# A Nanobody Interface on a Trm112 Family Protein from Sutterella

The target was a Trm112 family protein from Sutterella, or possibly one domain of it, and the binder was a nanobody. Every structure and outcome described here was computed, not measured, so experiments might tell a different story. Residues are numbered sequentially along each chain, not by an antibody scheme.

Target sequence: MTQRIPDFLVCPVCKGKLIAGKSEAAASPEELLCPACALAFPIQDGIPMMLAQDARKLSDEEAAKVKLEAERLSGKAPRPGQF

Starting nanobody: QVQLVESGGGPVEAGGSLRLSCAASGRTDSIYVMAWFRQAPGKEREFLSVLMSFLTTASIADSVKGRFTMSRDPAKITVYLQMNGLKPEDTAVYYCAANAFVLLSHIRGVNGYDDWGQGTQVTVSS

Structure prediction before any mutation:
Amino acid sequence: MTQRIPDFLVCPVCKGKLIAGKSEAAASPEELLCPACALAFPIQDGIPMMLAQDARKLSDEEAAKVKLEAERLSGKAPRPGQF
Amino acid sequence: QVQLVESGGGPVEAGGSLRLSCAASGRTDSIYVMAWFRQAPGKEREFLSVLMSFLTTASIADSVKGRFTMSRDPAKITVYLQMNGLKPEDTAVYYCAANAFVLLSHIRGVNGYDDWGQGTQVTVSS
Repeated sequence: MTQRIPDFLVCPVCKGKLIAGKSEAAASPEELLCPACALAFPIQDGIPMMLAQDARKLSDEEAAKVKLEAERLSGKAPRPGQF
Repeated sequence: QVQLVESGGGPVEAGGSLRLSCAASGRTDSIYVMAWFRQAPGKEREFLSVLMSFLTTASIADSVKGRFTMSRDPAKITVYLQMNGLKPEDTAVYYCAANAFVLLSHIRGVNGYDDWGQGTQVTVSS
């Protein structure tokens, strides 16, 4: 089930929009990704860890993929947040 | 406004199980967080679990981890609290709470939530 990220969750560094990061096998997102900063914030025990010190730096390969995905998503209207 | 209605409480013997439900209605299109709390007689309201709308994995309080789980019905705005291995100290009124947004620092606290249900009583006998 695809759920949109709540509007109150933003990159703590640039305040920009985040996109979901998950492996193909995962049932829900494992990270929140900032394309502008090339950072990944982990989701641990169901809670996003949204501090700059918790961020993982994306590799160059990851950052390129994330920017492409962000461009792909930028033309879509956001859906209301619902359970 | 959002209305939350808990159900599924009642008497149960120690070691037993119950599943609580919380159905949300009204202006539910912006609910991003739903949580379970409980309040035992003479105690403050205690955080049990929280689920964010874009996730399938809930955060569960250490005191009940391994015995309680939280889930949701993808077809409705409904969350569940499955309680196994119940003990007399689990006797409490159980509350559902919700919010349109929340400071992550308040997500486990009563002050993180604006909308609350009426509560459902769980009584665990020995």

In the starting model, CDR2 supplied much of the contact. Binder F54 sat among target residues Q3, I5, P6, L9 and L32, a largely nonpolar patch. Beside it, L55 met P29, I43 and G46, while T56 hydrogen-bonded to S28. M52 touched F8 and P48, and the side chain of S59 hydrogen-bonded to the backbone of D45. Target F83 was surrounded by binder residues from CDR1, CDR2 and the framework, including I31, M34, L51 and S53. In CDR1, Y32 contacted R4, P6 and G81. CDR3 lay over F8 through F101 and V102, with L104 on L9, P48 and M50, and I107 on I47. This design was the first incumbent, against which changes were compared.

1. The first candidate carried the CDR2 mutation F54H, and its predicted binding was far weaker, so the incumbent stayed. F54 had rested against I5, P6, L9 and L32. The model gave no reliable placement for H54, so its contacts could not be compared. A likely reason is that histidine is more polar than phenylalanine and suits this nonpolar patch poorly.

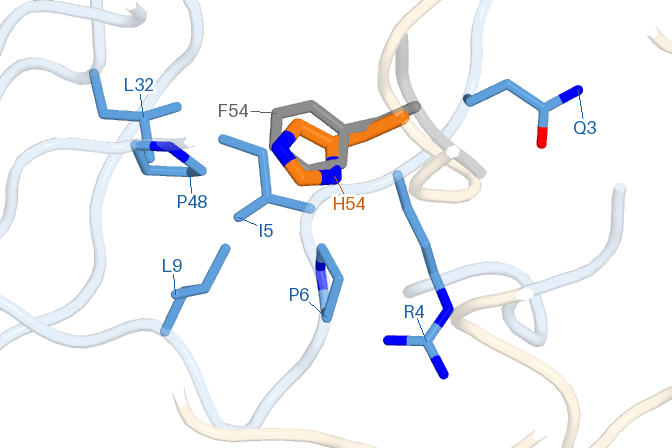
F54H laid onto the earlier design's pose, with the old side chain gray, the new one orange, and target residues including I5, P6, L9 and L32 blue. In every panel, a dashed line is a polar contact in that particular model; the text goes by what most predictions agree on, which may be fewer bonds.

2. F54P came next at the same position. It was predicted to destabilize the complex severely, and the incumbent was kept. Proline is nonpolar, but it is much smaller than phenylalanine and has no aromatic ring. It probably could not fill the space F54 had occupied, although the modelled position of P54 was too uncertain to show which contacts survived.

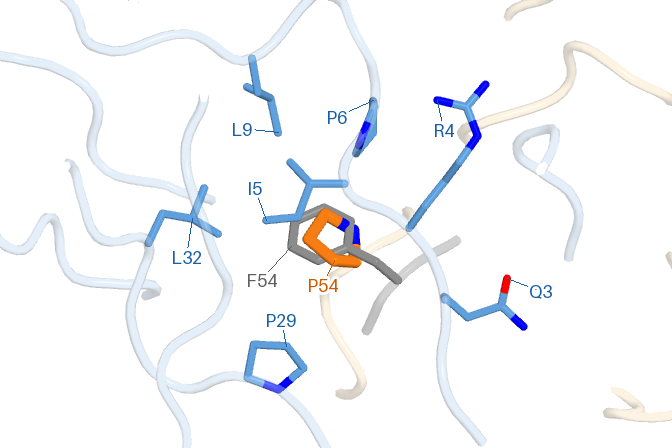
F54P laid onto the earlier design's pose, near target residues I5, P6, L9, P29 and L32.

3. The third candidate tested F54Y, the most conservative of the changes at this site so far. It was far inferior to the incumbent by the score and was not carried forward. Tyrosine keeps the aromatic ring but adds a polar hydroxyl, which may be unwelcome beside I5, P6, L9 and L32. Y54 had no dependable modelled position, so this remains an inference.

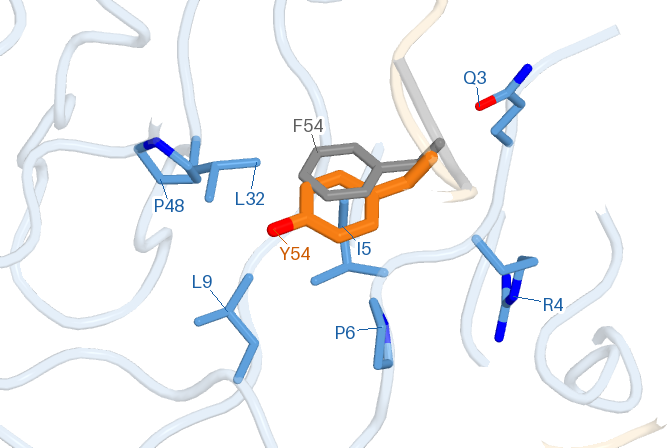
F54Y in CDR2, shown with target residues I5, P6, L9, L32 and P48.

4. In CDR3, F101N replaced an aromatic side chain with a small polar one. This candidate was predicted to bind better and became the new incumbent. Both F101 and N101 contacted target F8. Elsewhere, Y32 gained contact with Q82, while F54 lost its contact with L32. These small shifts do not fully explain the gain, but they suggest that a bulky aromatic was not needed at position 101.

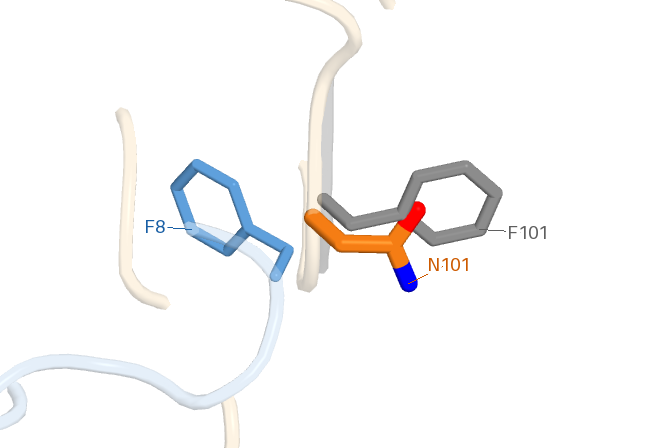
F101N in CDR3, shown with target residue F8.

5. L51Q put a polar amide in place of a nonpolar CDR2 side chain. Predicted binding was weaker, and the incumbent remained in place. Q51 still contacted F83, as L51 had. Around it, however, Y32 and S53 both lost contact with Q82, and V33 lost contact with F8. Those losses may account for the result better than any change at F83 itself.

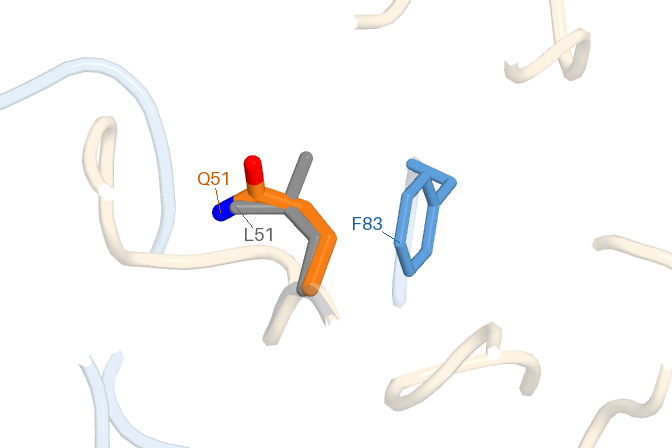
L51Q in CDR2, shown with target residue F83.

6. With L55Y, a larger and more polar side chain entered CDR2. The candidate was predicted to bind far worse, so L55 was retained. In the incumbent, L55 sat against I43 and G46. Tyrosine's extra bulk and its hydroxyl may both have been poorly suited to that site, but no trustworthy position for Y55 emerged to separate the two.

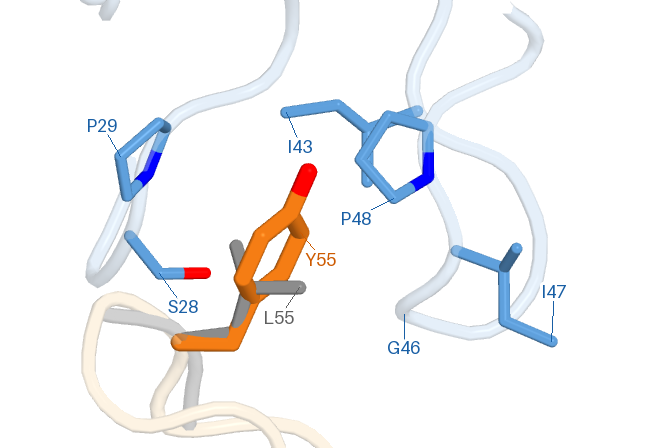
L55Y in CDR2, shown with target residues S28, P29, I43, G46, I47 and P48.

7. S30A removed the hydroxyl from a CDR1 serine. The score was essentially unchanged, and the incumbent was kept. S30 had made a hydrogen bond to Q82 through its backbone, not its side chain. A30 showed no lasting contact with the target, yet predicted binding held, which suggests that this one hydrogen bond contributed little.

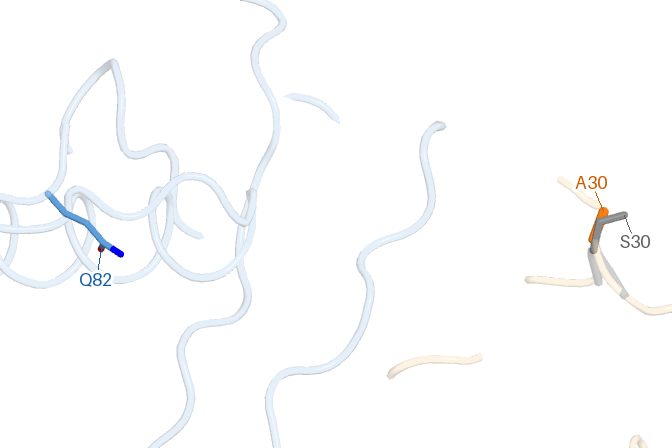
S30A in CDR1, shown with target residue Q82.

8. This candidate combined S30N and Y32Q in CDR1 with L55R in CDR2. Together they were predicted to destabilize the complex strongly, and none was adopted. Y32 had contacted P6, P80, G81 and Q82, and L55 had contacted I43 and G46. None of the three new residues was placed with confidence. A charged arginine beside I43 is a plausible problem, but the combination does not isolate it.

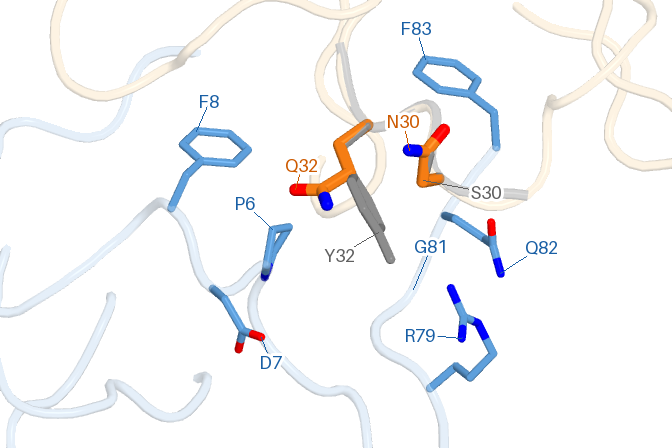
S30N and Y32Q laid onto the earlier design's pose, near target residues including P6, F8, G81, Q82 and F83.

9. I31L exchanged one nonpolar CDR1 side chain for another of the same size. Predicted binding was about equal, and the incumbent stayed. L31 kept both the backbone-to-backbone hydrogen bond with F83 and the side-chain contact with that residue. M52 lost its contact with F8, apparently at little cost. The similar size and polarity of the two side chains probably explain the tie.

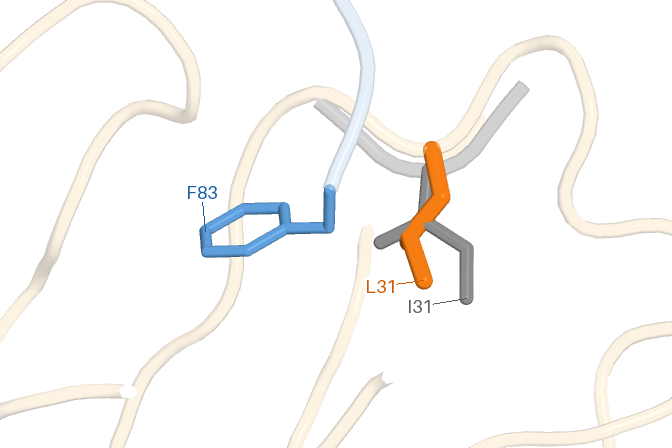
I31L in CDR1, shown with target residue F83.

10. S59L traded a small polar CDR2 residue for a larger nonpolar one. The candidate was inferior by the score and was set aside. L59 still touched I47, but the hydrogen bond from the S59 side chain to the backbone of D45 was gone, because leucine's side chain cannot form one. That loss is the likeliest reason. M52 also lost F8, as it had without penalty in the I31L candidate.

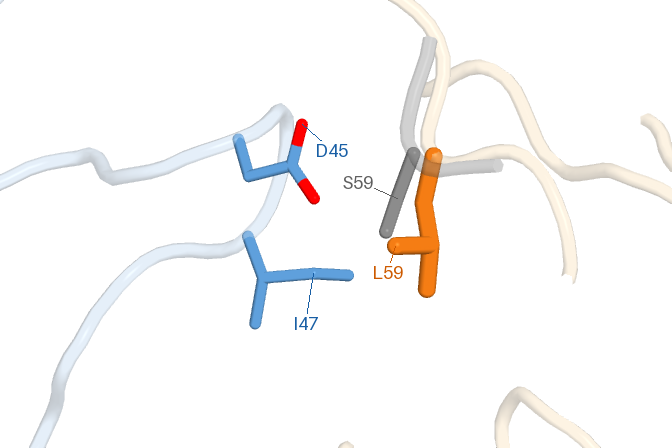
S59L in CDR2, shown with target residues D45 and I47.

11. R108M removed a positive charge from CDR3. Predicted binding was weaker, leaving the incumbent unchanged. R108 had only grazed I47, and M108 had no stable contact with the target at all. Y32 and S53 also lost contact with Q82. So slight a direct contact does not readily explain the drop, and its cause is unclear.

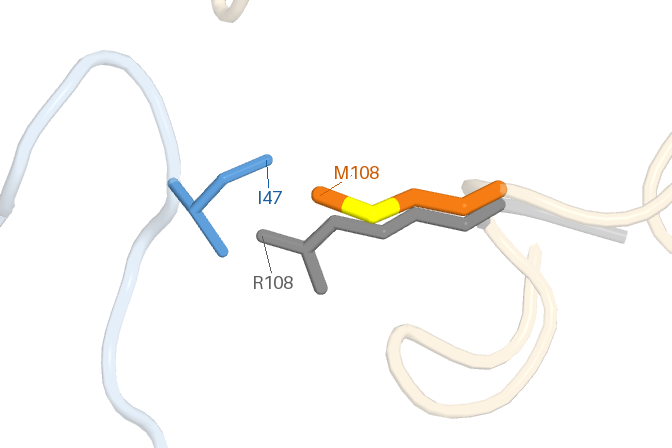
R108M in CDR3, shown with target residue I47.

12. Three mutations were joined here: M52L in CDR2, with N101Y and S105G in CDR3. The candidate was predicted to bind worse, so none was carried forward. L52 kept P48 but lost F8, while Y101 still contacted F8. Position 105 had no steady target contact before or after. Y32 and S53 lost Q82, and V33 lost F8. The effects of the three changes cannot be separated.

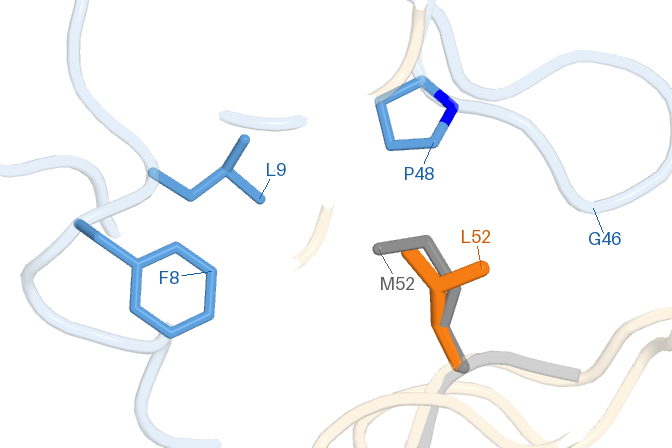
M52L in CDR2, shown with target residues F8, L9, G46 and P48.

13. Y32A in CDR1 was combined with L51Q and S53E in CDR2. The trio was superior by the score and became the new incumbent. A32 gave up P6, P80, G81 and Q82 but touched F8, and Q51 kept F83. S53 had hydrogen-bonded to the backbone of G81, whereas E53 bonded to that of Q82 and formed a salt bridge with R79. This pairing of opposite charges may have helped, though no single mutation can take the credit.

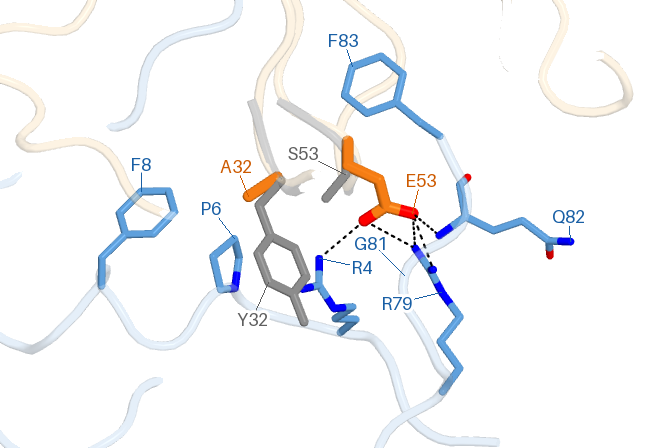
Y32A and S53E, shown with target residues including R4, F8, R79, Q82 and F83.

14. The next set was I31F in CDR1 with V102Y and L104M in CDR3. The complex was predicted to be strongly destabilized, and the incumbent was retained. F31 lost its steady hold on F83, and M34 and Q51 lost that residue too. Y102 still met F8, while M104 kept P48 and M50 but not L9. The salt bridge between E53 and R79 also disappeared. The losses around F83 may have mattered, but the cause cannot be assigned to one mutation.

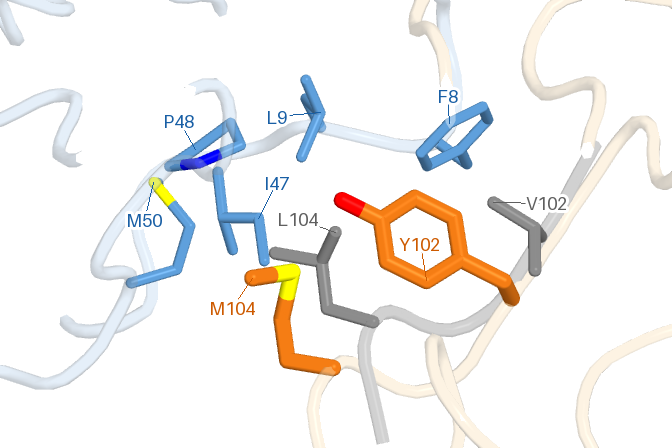
V102Y and L104M in CDR3, shown with target residues F8, L9, I47, P48 and M50.

15. I31P and A32S in CDR1 were tried with F54L in CDR2. This candidate was far inferior by the score, and all three were dropped. P31 had no steady contact with F83, while S32 still reached F8. L54 kept I5 and P29 but lost P6, L9 and L32, as might be expected of a smaller side chain without an aromatic ring. M34, Q51 and E53 lost contacts as well, so the blame cannot be divided.

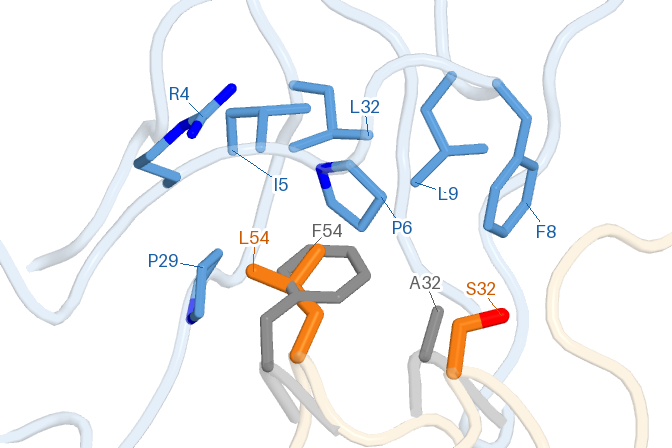
A32S and F54L, shown with target residues including I5, P6, F8, L9, P29 and L32.

16. M52F placed an aromatic ring in CDR2. Predicted binding was stronger, and this candidate became the incumbent. M52 had contacted F8 and P48; F52 held both and added I47. Because this mutation was made alone, the gain belongs to it. The larger, aromatic side chain probably covered this nonpolar part of the target more fully.

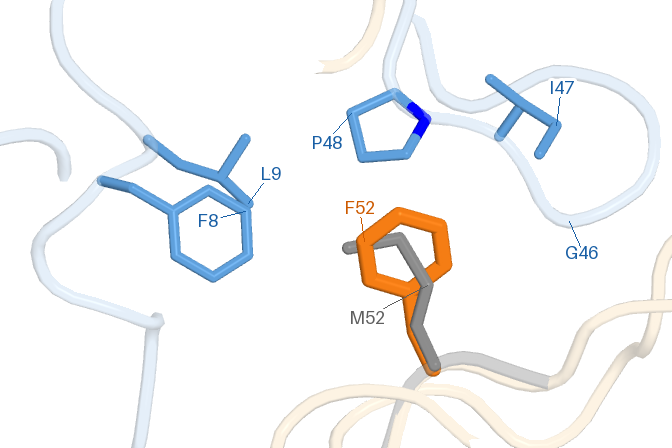
M52F in CDR2, shown with target residues F8, L9, G46, I47 and P48.

17. E53G and L55F in CDR2 were joined by I107A in CDR3. The candidate was predicted to bind far worse, and the incumbent stood. E53 had formed salt bridges with R4 and R79, L55 had contacted P29, I43 and G46, and I107 had sat on I47. Glycine cannot supply the lost charge, and alanine is smaller than isoleucine. With no new residue confidently placed, their separate costs remain unknown.

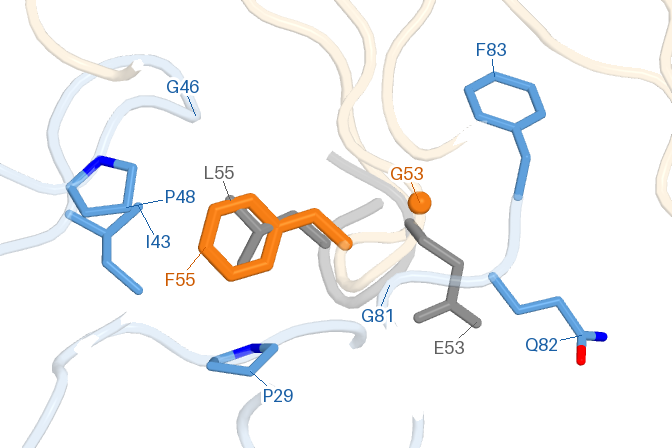
E53G and L55F in CDR2, shown with target residues including P29, I43, G46, Q82 and F83.

18. A100Y enlarged a CDR3 side chain. The result was level with the incumbent, which was therefore kept. A100 had made only marginal contact with F8, and Y100 did no more. The added ring apparently found nothing new to hold on the target, which fits the unchanged prediction.

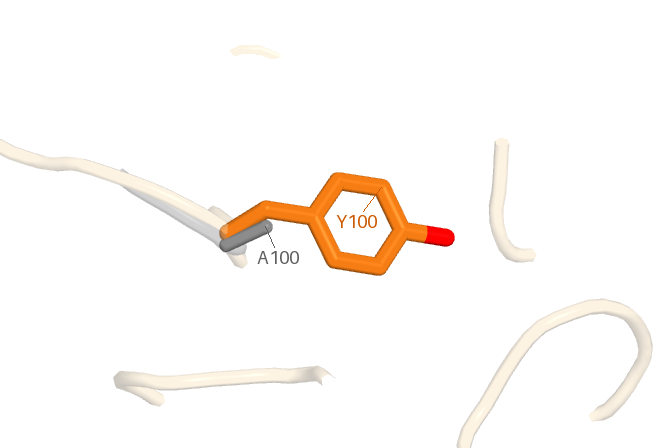
A100Y in CDR3, with no target residue close enough to be drawn.

The best design overall was therefore the M52F candidate, which carried Y32A, L51Q, M52F, S53E and F101N relative to the start. Its predicted binding was far stronger than that of the starting nanobody, and its interface was modelled with confidence.

Final nanobody: QVQLVESGGGPVEAGGSLRLSCAASGRTDSIAVMAWFRQAPGKEREFLSVQFEFLTTASIADSVKGRFTMSRDPAKITVYLQMNGLKPEDTAVYYCAANANVLLSHIRGVNGYDDWGQGTQVTVSS

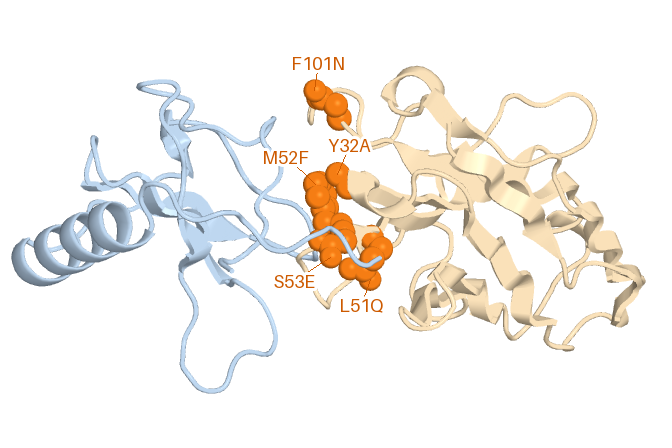
The whole final complex, with the target pale blue, the binder pale orange, and the side chains that differ from the start as orange spheres.

**What this target wants from a binder**The predictions favor a CDR2 loop that is mostly nonpolar, with polar groups only at particular points. Position 54 carried the clearest demand: phenylalanine beside I5, P6, L9, P29 and L32. Histidine, proline and tyrosine each fared far worse there alone, and leucine appeared only in a failed combination. Position 55 favored leucine against P29, I43 and G46. Tyrosine alone was far worse, and arginine and phenylalanine occurred only in poor combinations. At position 52, phenylalanine was favored over methionine for covering F8, I47 and P48.

Polar groups appeared useful where they had a partner. Serine at 59 was favored for its hydrogen bond to the backbone of D45. Glutamate at 53 suited the positive charges of R4 and R79, but it arrived with Y32A and L51Q, so its own contribution is unproven. L51Q was worse when tried alone in an earlier background, so glutamine there should not be treated as a general improvement.

Around F83, isoleucine or leucine at 31 served equally well; phenylalanine and proline lost that contact, though only in combinations. In CDR3, asparagine was favored over phenylalanine at 101, and retaining R108 was favored for reasons the contacts leave unclear. Positions 30 and 100 tolerated the single changes S30A and A100Y. Overall, the predictions advise against adding polarity or losing bulk at 54, replacing L55, or giving up the hydrogen bond made by S59.